# A nanobody against a bacterial thioredoxin domain-containing protein

The starting design is a 115-residue nanobody that sits across helices and loops of a bacterial thioredoxin domain-containing protein, using its three CDRs and part of its framework. Every structure and binding outcome here is computed, not measured.

Target sequence: MEGNLDSDFALHVTQELDLEKLKSYGVPIIIDFGADSCIPCKEMAPVLKELNEELQGRAIVKFVDVWKYKKLAKGYPVNLIPTQIFIDAEGKPYQPQAPEAIQMNLYTLRETEEHVFTTHEGSLSKEQLLNILEEMGLA

Starting nanobody: QVQLVESGGGLVQAGGSLRLSCAASGFTGPIKNMAWYRQAPGKEREWVAAIYIPPGVEKYADSVKGRFTISRDNAKNTVYLQMNSLKPEDTAVYYCYVRARRKYWGQGTQVTVSA

The predicted pose of the binder on its target:
């Protein structure tokens, strides 16, 4: 039970996903919802591990296995796996500077038009994720 | 007006110690984290250490673990970097970084470690 359960910066999420606490750190956040047996998720796994290790202290990179921990995806717009959710260093949903470069889904509330989530479906390369992190305020 | 005032850099022999300070003032909202970065000649700026204000968590780059300690004075919004067992490879300009709503950088203080 060592490591991932006791650290807000650990890659694997198994018990709770307290997004407001994570936002309080003032660093960009990526949460990947996927599964071990999903082929594009397997392509993402080494990239997420590398980023989490290399960016310790500068970003929060999380992986949630939604087949093992279905409740952790509740409240997030996860329609396909893998799905990444992007939150900038201010705790706001990521606003892409070049929206045509990577197809993102921007979710707003119907009543207020408040932007609440930015997601991507499918795999992303390490280079793509680093560019997104820079736009999200990676120091 | 936000100000970051760095001090404590200088010349030291290998194996020696230095303590850097960064006094942060003029913030109207909460500071989320404070950090030190460094940039050696011809290299990219690299992260050294950070302290996250609400929980008090400290994180360190692998190259400095066990030798450097980040700390802060809660009353003064001052962050420190205690650098022990210094090596020539630690020679760099050290930058204070503060994250609030926006990113703020200090002007840098030179640390030079001679063999």
């Amino acid at each position: 039970m060592e490591g991932n359960l006791d650290s807000d910066f650990a890659l694997h999420v198994t018990q709770e996903l307290d997004l407001e606490k994570l936002k309080s750190y003032g660093v960009p956040i990526i949460i990947d919802f996927g599964a071990d047996s999903c082929i594009p998720c397997k392509e993402m796994a080494p990239v997420l591990k590398e980023l989490n290790e290399e960016l310790q202290g500068r970003a929060i990179v999380k992986f949630v296995d939604v087949w093992k921990y279905k409740k952790l995806a509740k409240g997030y717009p996860v329609n396909l796996i893998p799905t990444q959710i992007f939150i900038d260093a201010e705790g706001k949903p990521y606003q892409p500077q070049a929206p045509e470069a990577i197809q993102m889904n921007l979710y707003t509330l119907r009543e207020t038009e408040e932007h609440v989530f930015t997601t991507h479906e499918g795999s992303l390369s390490k280079e793509q994720l680093l560019n997104i992190l820079e736009e999200m305020g990676l120091a | 007006q936000v100000q970051l005032v760095e001090s404590g850099g200088g010349l030291v022999q290998a194996g020696g110690s230095l303590r850097l300070s960064c006094a942060a003032s003029g913030f109207t909202g909460p500071i989320k984290n404070m950090a030190w970065y460094r940039q050696a000649p011809g290299k990219e700026r690299e992260w050294v250490a950070a302290i996250y204000i609400p929980p008090g968590v400290e994180k360190y780059a692998d190259s400095v673990k066990g030798r450097f300690t980040i700390s802060r004075d809660n009353a003064k919004n001052t962050v420190y970097l205690q650098m022990n067992s210094l090596k020539p490879e630690d020679t760099a300009v050290y930058y204070c970084y503060v994250r609030a709503r926006r990113k703020y950088w200090g002007q840098g203080t030179q640390v030079t470690v001679s063999a």

Numbering runs sequentially along each chain, not by an antibody scheme. In CDR1, K32 lies against target G26, and N33 hydrogen-bonds to the backbone of target Y25 and G26. In CDR2, Y52, P55 and K59 cover a patch formed by target F9, Y25 and G57, with framework W47 alongside. Framework Y37 and CDR3's Y97 meet the target's C-terminal A139, while CDR3's R99 rests on target G26 and A89.

## The rim near target E90 and S24

The first design changes R to P at position 101, where the binder's arginine forms a salt bridge with target E90. It is predicted to bind more strongly than the start and becomes the running best. The proline still rests against E90, and binder R99 gains hydrogen bonds to the backbone of target G26 and G137. Proline may shape CDR3 so that R99 sits better.

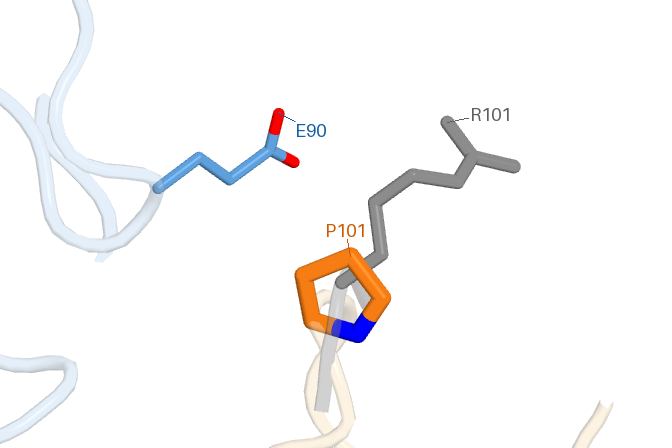
R to P at position 101 beside target E90, with the old side chain gray, the new one orange and the target's residues blue. In every panel, a dashed line is a polar contact in that particular model; some don't hold up in repeat predictions, and the text doesn't count them.

Next comes P to S at position 54, a CDR2 residue that only grazes target S24. The prediction is much stronger binding, and the serine is carried forward. It makes just as little contact, but binder Y37 gains a hydrogen bond to the backbone of target A139. Local contacts do not explain the gain; perhaps a more flexible loop lets the whole nanobody settle.

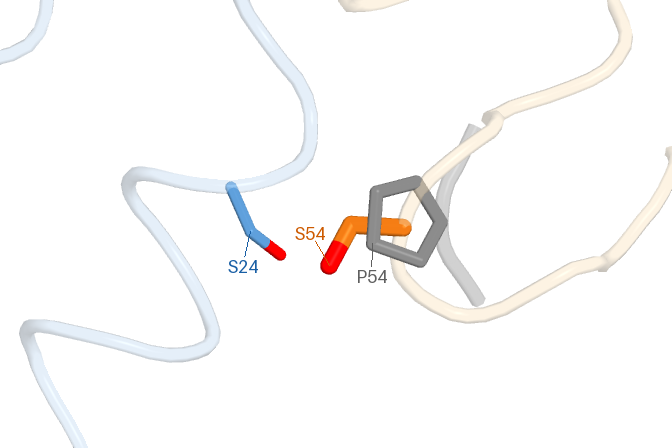
P to S at position 54, with target S24.

## Target G26 and the neighboring F9–Y25 patch

Binder R99 now lies against target G26 and bonds to the backbone of G26 and G137. Changing R to T at position 99 greatly destabilizes the modelled complex, and arginine stays. The variant cannot be placed reliably on the target. Threonine is probably too short to span those two stretches of backbone.

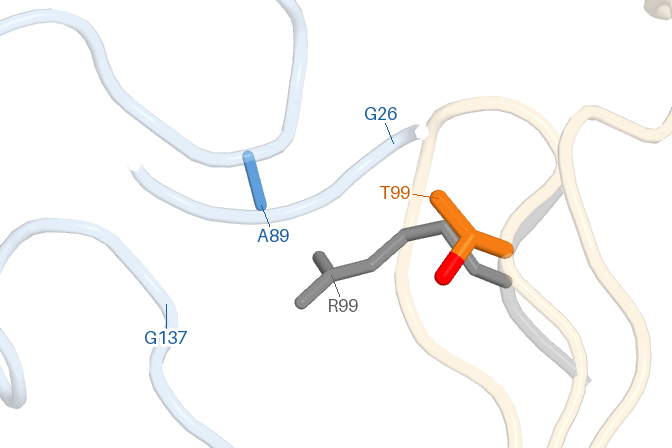
R to T at position 99, with target G26, A89 and G137.

Y to N at position 52 replaces a tyrosine that contacts target F9, Y25 and G57 and bonds to the G57 backbone. According to the prediction, the binder is far worse at holding the target, so the mutation is dropped. No dependable binding mode emerges. Asparagine can hydrogen-bond, but likely lacks the reach and ring surface this aromatic patch needs.

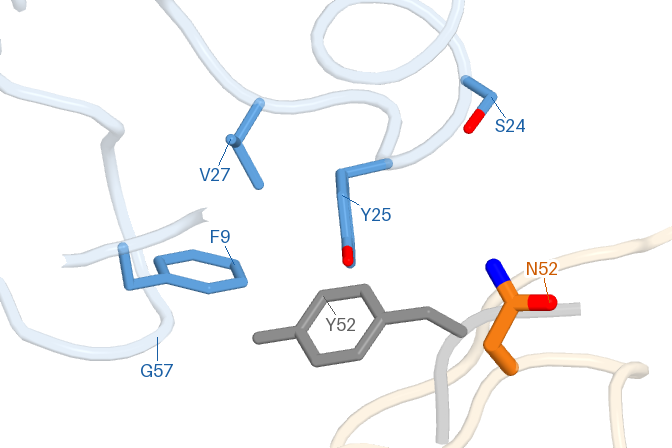
Y to N at position 52, overlaid on the earlier pose, with target F9, S24, Y25, V27 and G57.

The next design combines P to L at position 55, E to A at position 58 and P to R at position 101. The old residues respectively touch target Y25, skim L5 and rest against E90. Predicted binding improves, and all three mutations enter the running best.

Binder L55 reaches target K21 as well as Y25, A58 remains marginal, and R101 restores the salt bridge to E90. Binder K32 gains a bond to the E90 backbone, while R99 loses its bond to G26. Leucine's larger nonpolar surface and the restored charge pair are both plausible contributors, but neither is isolated.

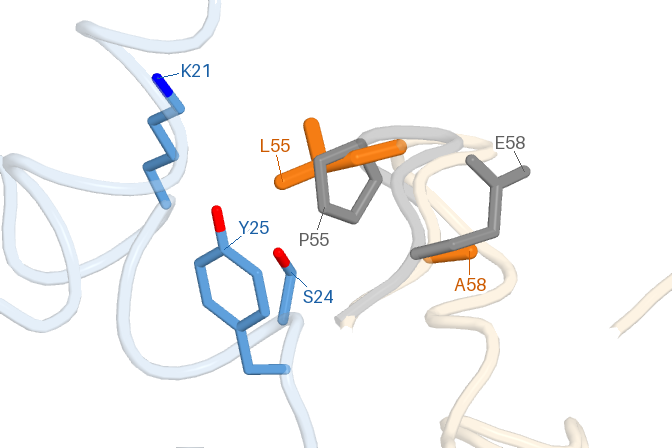
P to L at position 55 and E to A at position 58, with target K21, S24 and Y25.

R to I at position 99 replaces the arginine that still contacts target G26 and bonds to G137. The variant is expected to bind far less tightly than the running best and is set aside. Isoleucine keeps the G26 contact, but its side chain cannot hydrogen-bond. Binder N33 and Y37 also lose their bonds to target G26 and A139, and Y52 leaves F9, suggesting that the arginine helps position the whole interface.

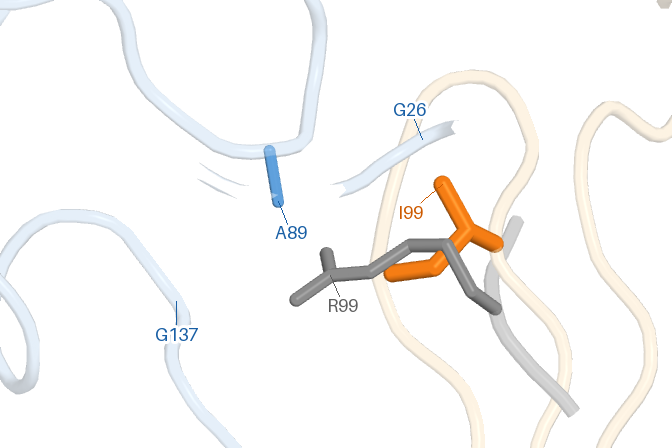
R to I at position 99, with target G26, A89 and G137.

Another design makes V to I at position 57, K to F at position 59 and Y to H at position 97. Binder V57 touches target L5, Y97 touches A139, and K59 lies along F9, Q56 and G57, hydrogen-bonding to Q56. This binder is predicted to bind much more weakly, and none of the mutations is kept. Its placement is uncertain. Phenylalanine cannot supply lysine's hydrogen bond, though any of the three could be responsible.

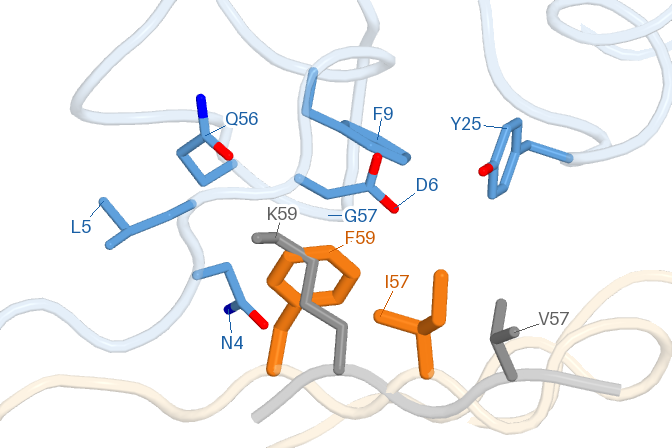
K to F at position 59 and V to I at position 57, with target N4, L5, D6, F9, Y25, Q56 and G57.

## The target's C-terminus and aromatic patch

Binder K103 lies against target G137 and A139 and bonds to the L138 backbone. K to Y at position 103 is predicted to weaken binding sharply, so lysine remains. The model finds no convincing arrangement. A slender, positive side chain probably suits the chain end, with its exposed carbonyls and terminal carboxylate, better than a rigid ring.

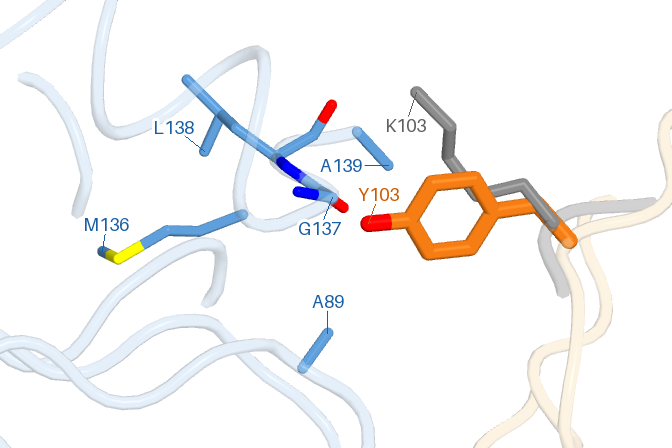
K to Y at position 103, overlaid on the earlier pose, with target A89, M136, G137, L138 and A139.

R to L at position 99 again alters the binder's link between target G26 and G137. The computed complex is strongly destabilized, and the running best stands. Leucine yields no trustworthy pose. Like threonine and isoleucine, it lacks a long arm ending in hydrogen-bond donors, which appears to matter here.

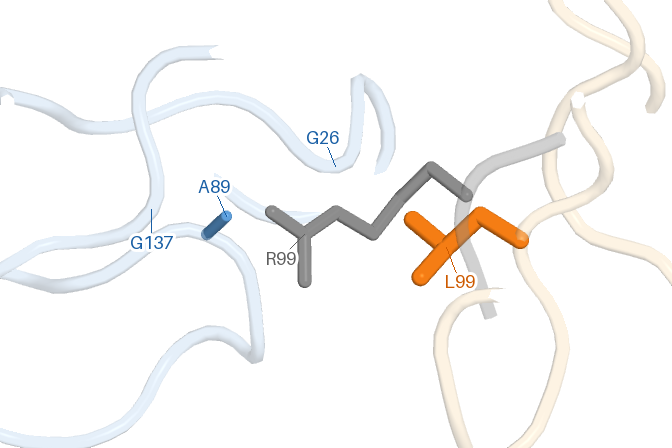
R to L at position 99, with target G26, A89 and G137.

Y to L at position 52 removes the binder ring that meets target F9 and Y25 and bonds to the G57 backbone. The prediction makes this binder far worse at holding the target, and tyrosine is retained. The docking is unresolved. Taken with asparagine, this suggests that neither a smaller polar group nor a smaller hydrophobe can replace a ring with a hydroxyl.

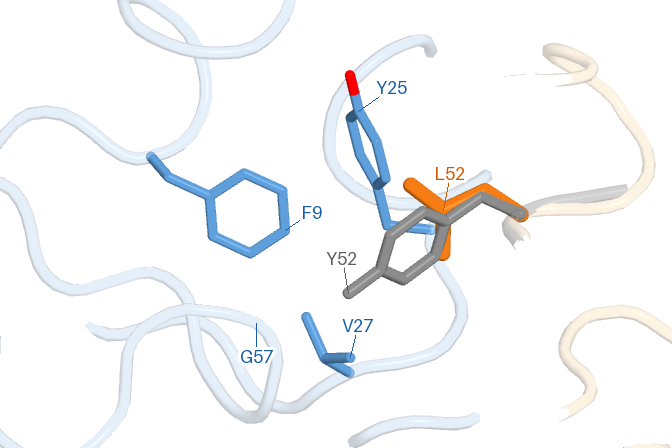
Y to L at position 52, overlaid on the earlier pose, with target F9, Y25, V27 and G57.

Next are K to D at position 32, Y to N at position 52 and Y to R at position 97. Binder K32 touches target G26 and bonds to the E90 backbone, Y52 covers F9 and Y25, and Y97 meets A139. Modelled binding gets much worse, and the set is discarded. No credible pose results. Aspartate might repel E90, but the asparagine was already very damaging alone, so the other mutations cannot be judged.

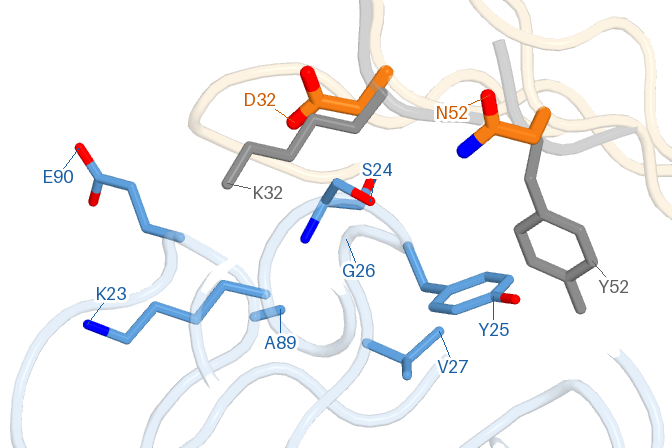
K to D at position 32 and Y to N at position 52, overlaid on the earlier pose, with target K23, S24, Y25, G26, V27, A89 and E90.

## Around target S24, G26 and Q56

This design carries S to D at position 54, V to I at position 57 and R to M at position 99. The old residues respectively brush target S24, touch L5, and link G26 to G137. It is expected to bind far less tightly and is not adopted.

Binder D54 and I57 keep their predecessors' contacts, but M99 shifts to target A89 and E90. Binder Y37 loses its bond to A139, and Y52 and K59 lose contact with F9 and Q56. Methionine has length without a side-chain donor, making it the likeliest cause, though it is not tested alone.

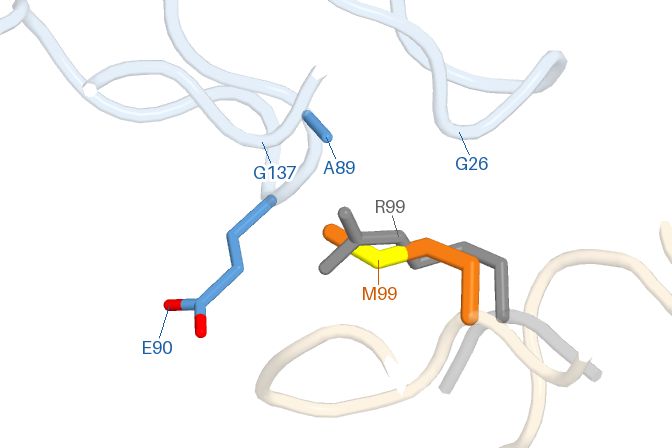
R to M at position 99, with target G26, A89, E90 and G137.

Then come S to P at position 54, L to R at position 55 and R to K at position 101. Binder S54 skims target S24, L55 lies against K21 and Y25, and R101 pairs with E90. The design is predicted to bind much more weakly, leaving the running best unchanged. Its position on the target is undetermined. Restoring proline reverses an earlier gain, and arginine may be repelled by target K21, but these effects cannot be separated.

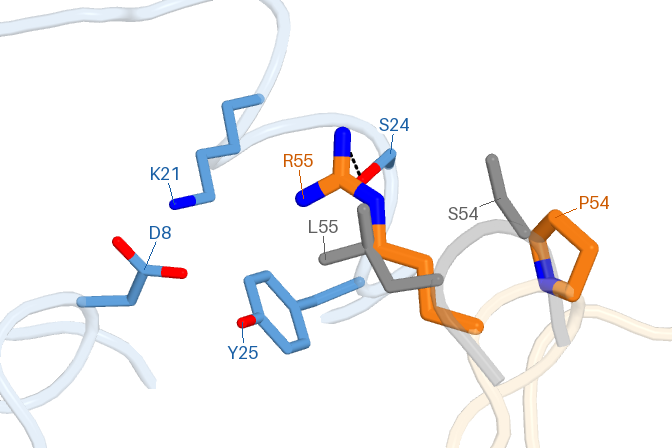
L to R at position 55 and S to P at position 54, with target D8, K21, S24 and Y25.

Another combination is K to R at position 32, S to E at position 54 and K to Y at position 103. The old residues respectively contact target G26 and E90, graze S24, and hold the C-terminus. The prediction is a steep loss of binding, and nothing is carried forward. No reliable complex forms in the model. The tyrosine alone had a similar effect, so little is learned about the other two.

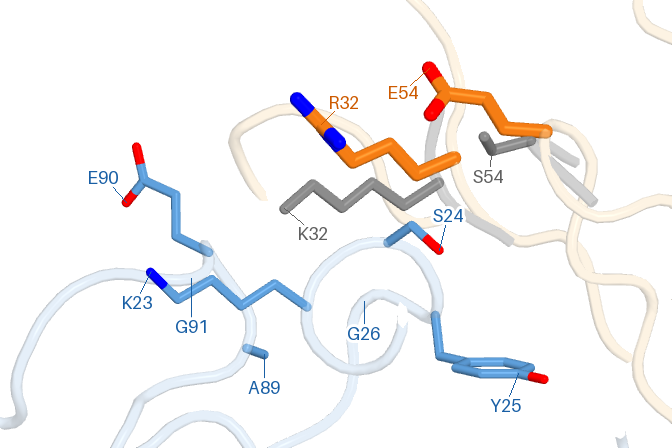
K to R at position 32 and S to E at position 54, overlaid on the earlier pose, with target K23, S24, Y25, G26, A89, E90 and G91.

K to H at position 59 replaces the binder lysine that runs along target F9 and G57 and bonds to Q56. The modelled complex is far less stable, so lysine stays. Histidine touches target L5 and Q56 without the hydrogen bond, and binder Y37 and K103 lose interactions with A139. Lysine's reach and flexible amine seem hard to reproduce with a ring.

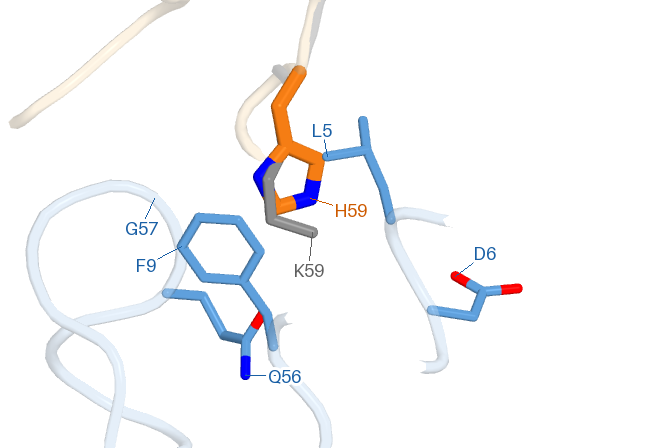
K to H at position 59, with target L5, D6, F9, Q56 and G57.

N to W at position 33 replaces the binder amide bonded to the backbone of target Y25 and G26. According to the prediction, the binder holds the target far worse, and asparagine is kept. Tryptophan retains the G26 bond and touches G26, V27 and A139, but loses the Y25 bond. Binder K32 also loses its bond to E90, and Y37 and R99 lose contact with A139 and G26. The large ring probably displaces its neighbors.

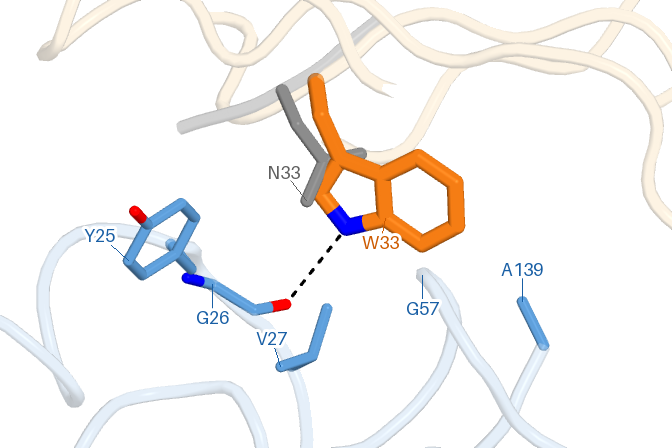
N to W at position 33, with target Y25, G26, V27, G57 and A139.

A further design makes Y to T at position 52, L to I at position 55 and K to E at position 103. The old residues respectively contact target F9, Y25 and G57; K21 and Y25; and the C-terminus. Predicted binding gets much worse, and the mutations are dropped. The variant has no well-defined pose. Losing the ring and putting an acid near the terminal carboxylate could each hurt, but neither is isolated.

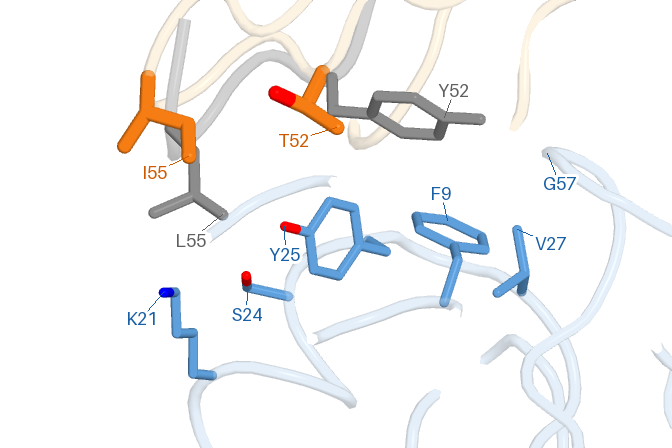
L to I at position 55 and Y to T at position 52, overlaid on the earlier pose, with target F9, K21, S24, Y25, V27 and G57.

## What this target wants

The best design overall is the fifth, which differs from the start by P to S at position 54, P to L at position 55 and E to A at position 58. It is predicted to bind far better than the start, with a confidently modelled interface.

Final nanobody: QVQLVESGGGLVQAGGSLRLSCAASGFTGPIKNMAWYRQAPGKEREWVAAIYISLGVAKYADSVKGRFTISRDNAKNTVYLQMNSLKPEDTAVYYCYVRARRKYWGQGTQVTVSA

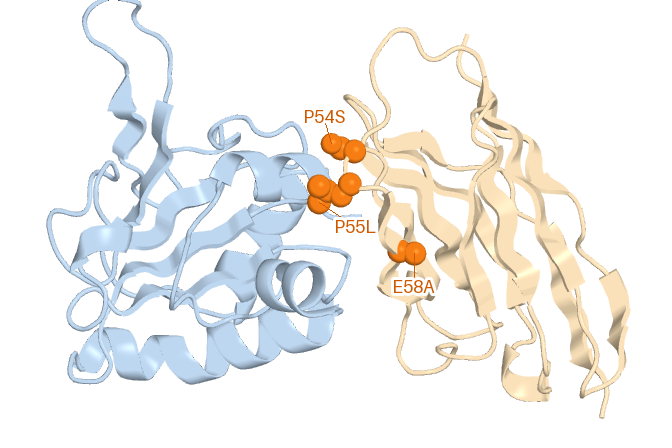
The whole final complex, with the target pale blue, the binder pale orange and side chains that differ from the start as orange spheres.

The predictions favor a binder that hydrogen-bonds to the target's exposed backbone while covering its F9–Y25 patch. On the binder, that means long, positive donors at R99, K59 and K103, a compact amide at N33, and an aromatic ring with a hydroxyl at Y52. Binder Y37 and Y97 flank target A139, W47 lies by G57 and R58, and K32 bonds to the E90 backbone, though none is tested alone.

At the rim, the predictions favor serine over proline at binder position 54. Leucine at 55 and alanine at 58 are supported only as part of a combination, and position 101 accommodates either arginine or proline. The changes to avoid are short or nonpolar side chains at 99, smaller ones at 52, rings at 59 or 103, and bulk at 33, where added contact appears to cost the surrounding interactions.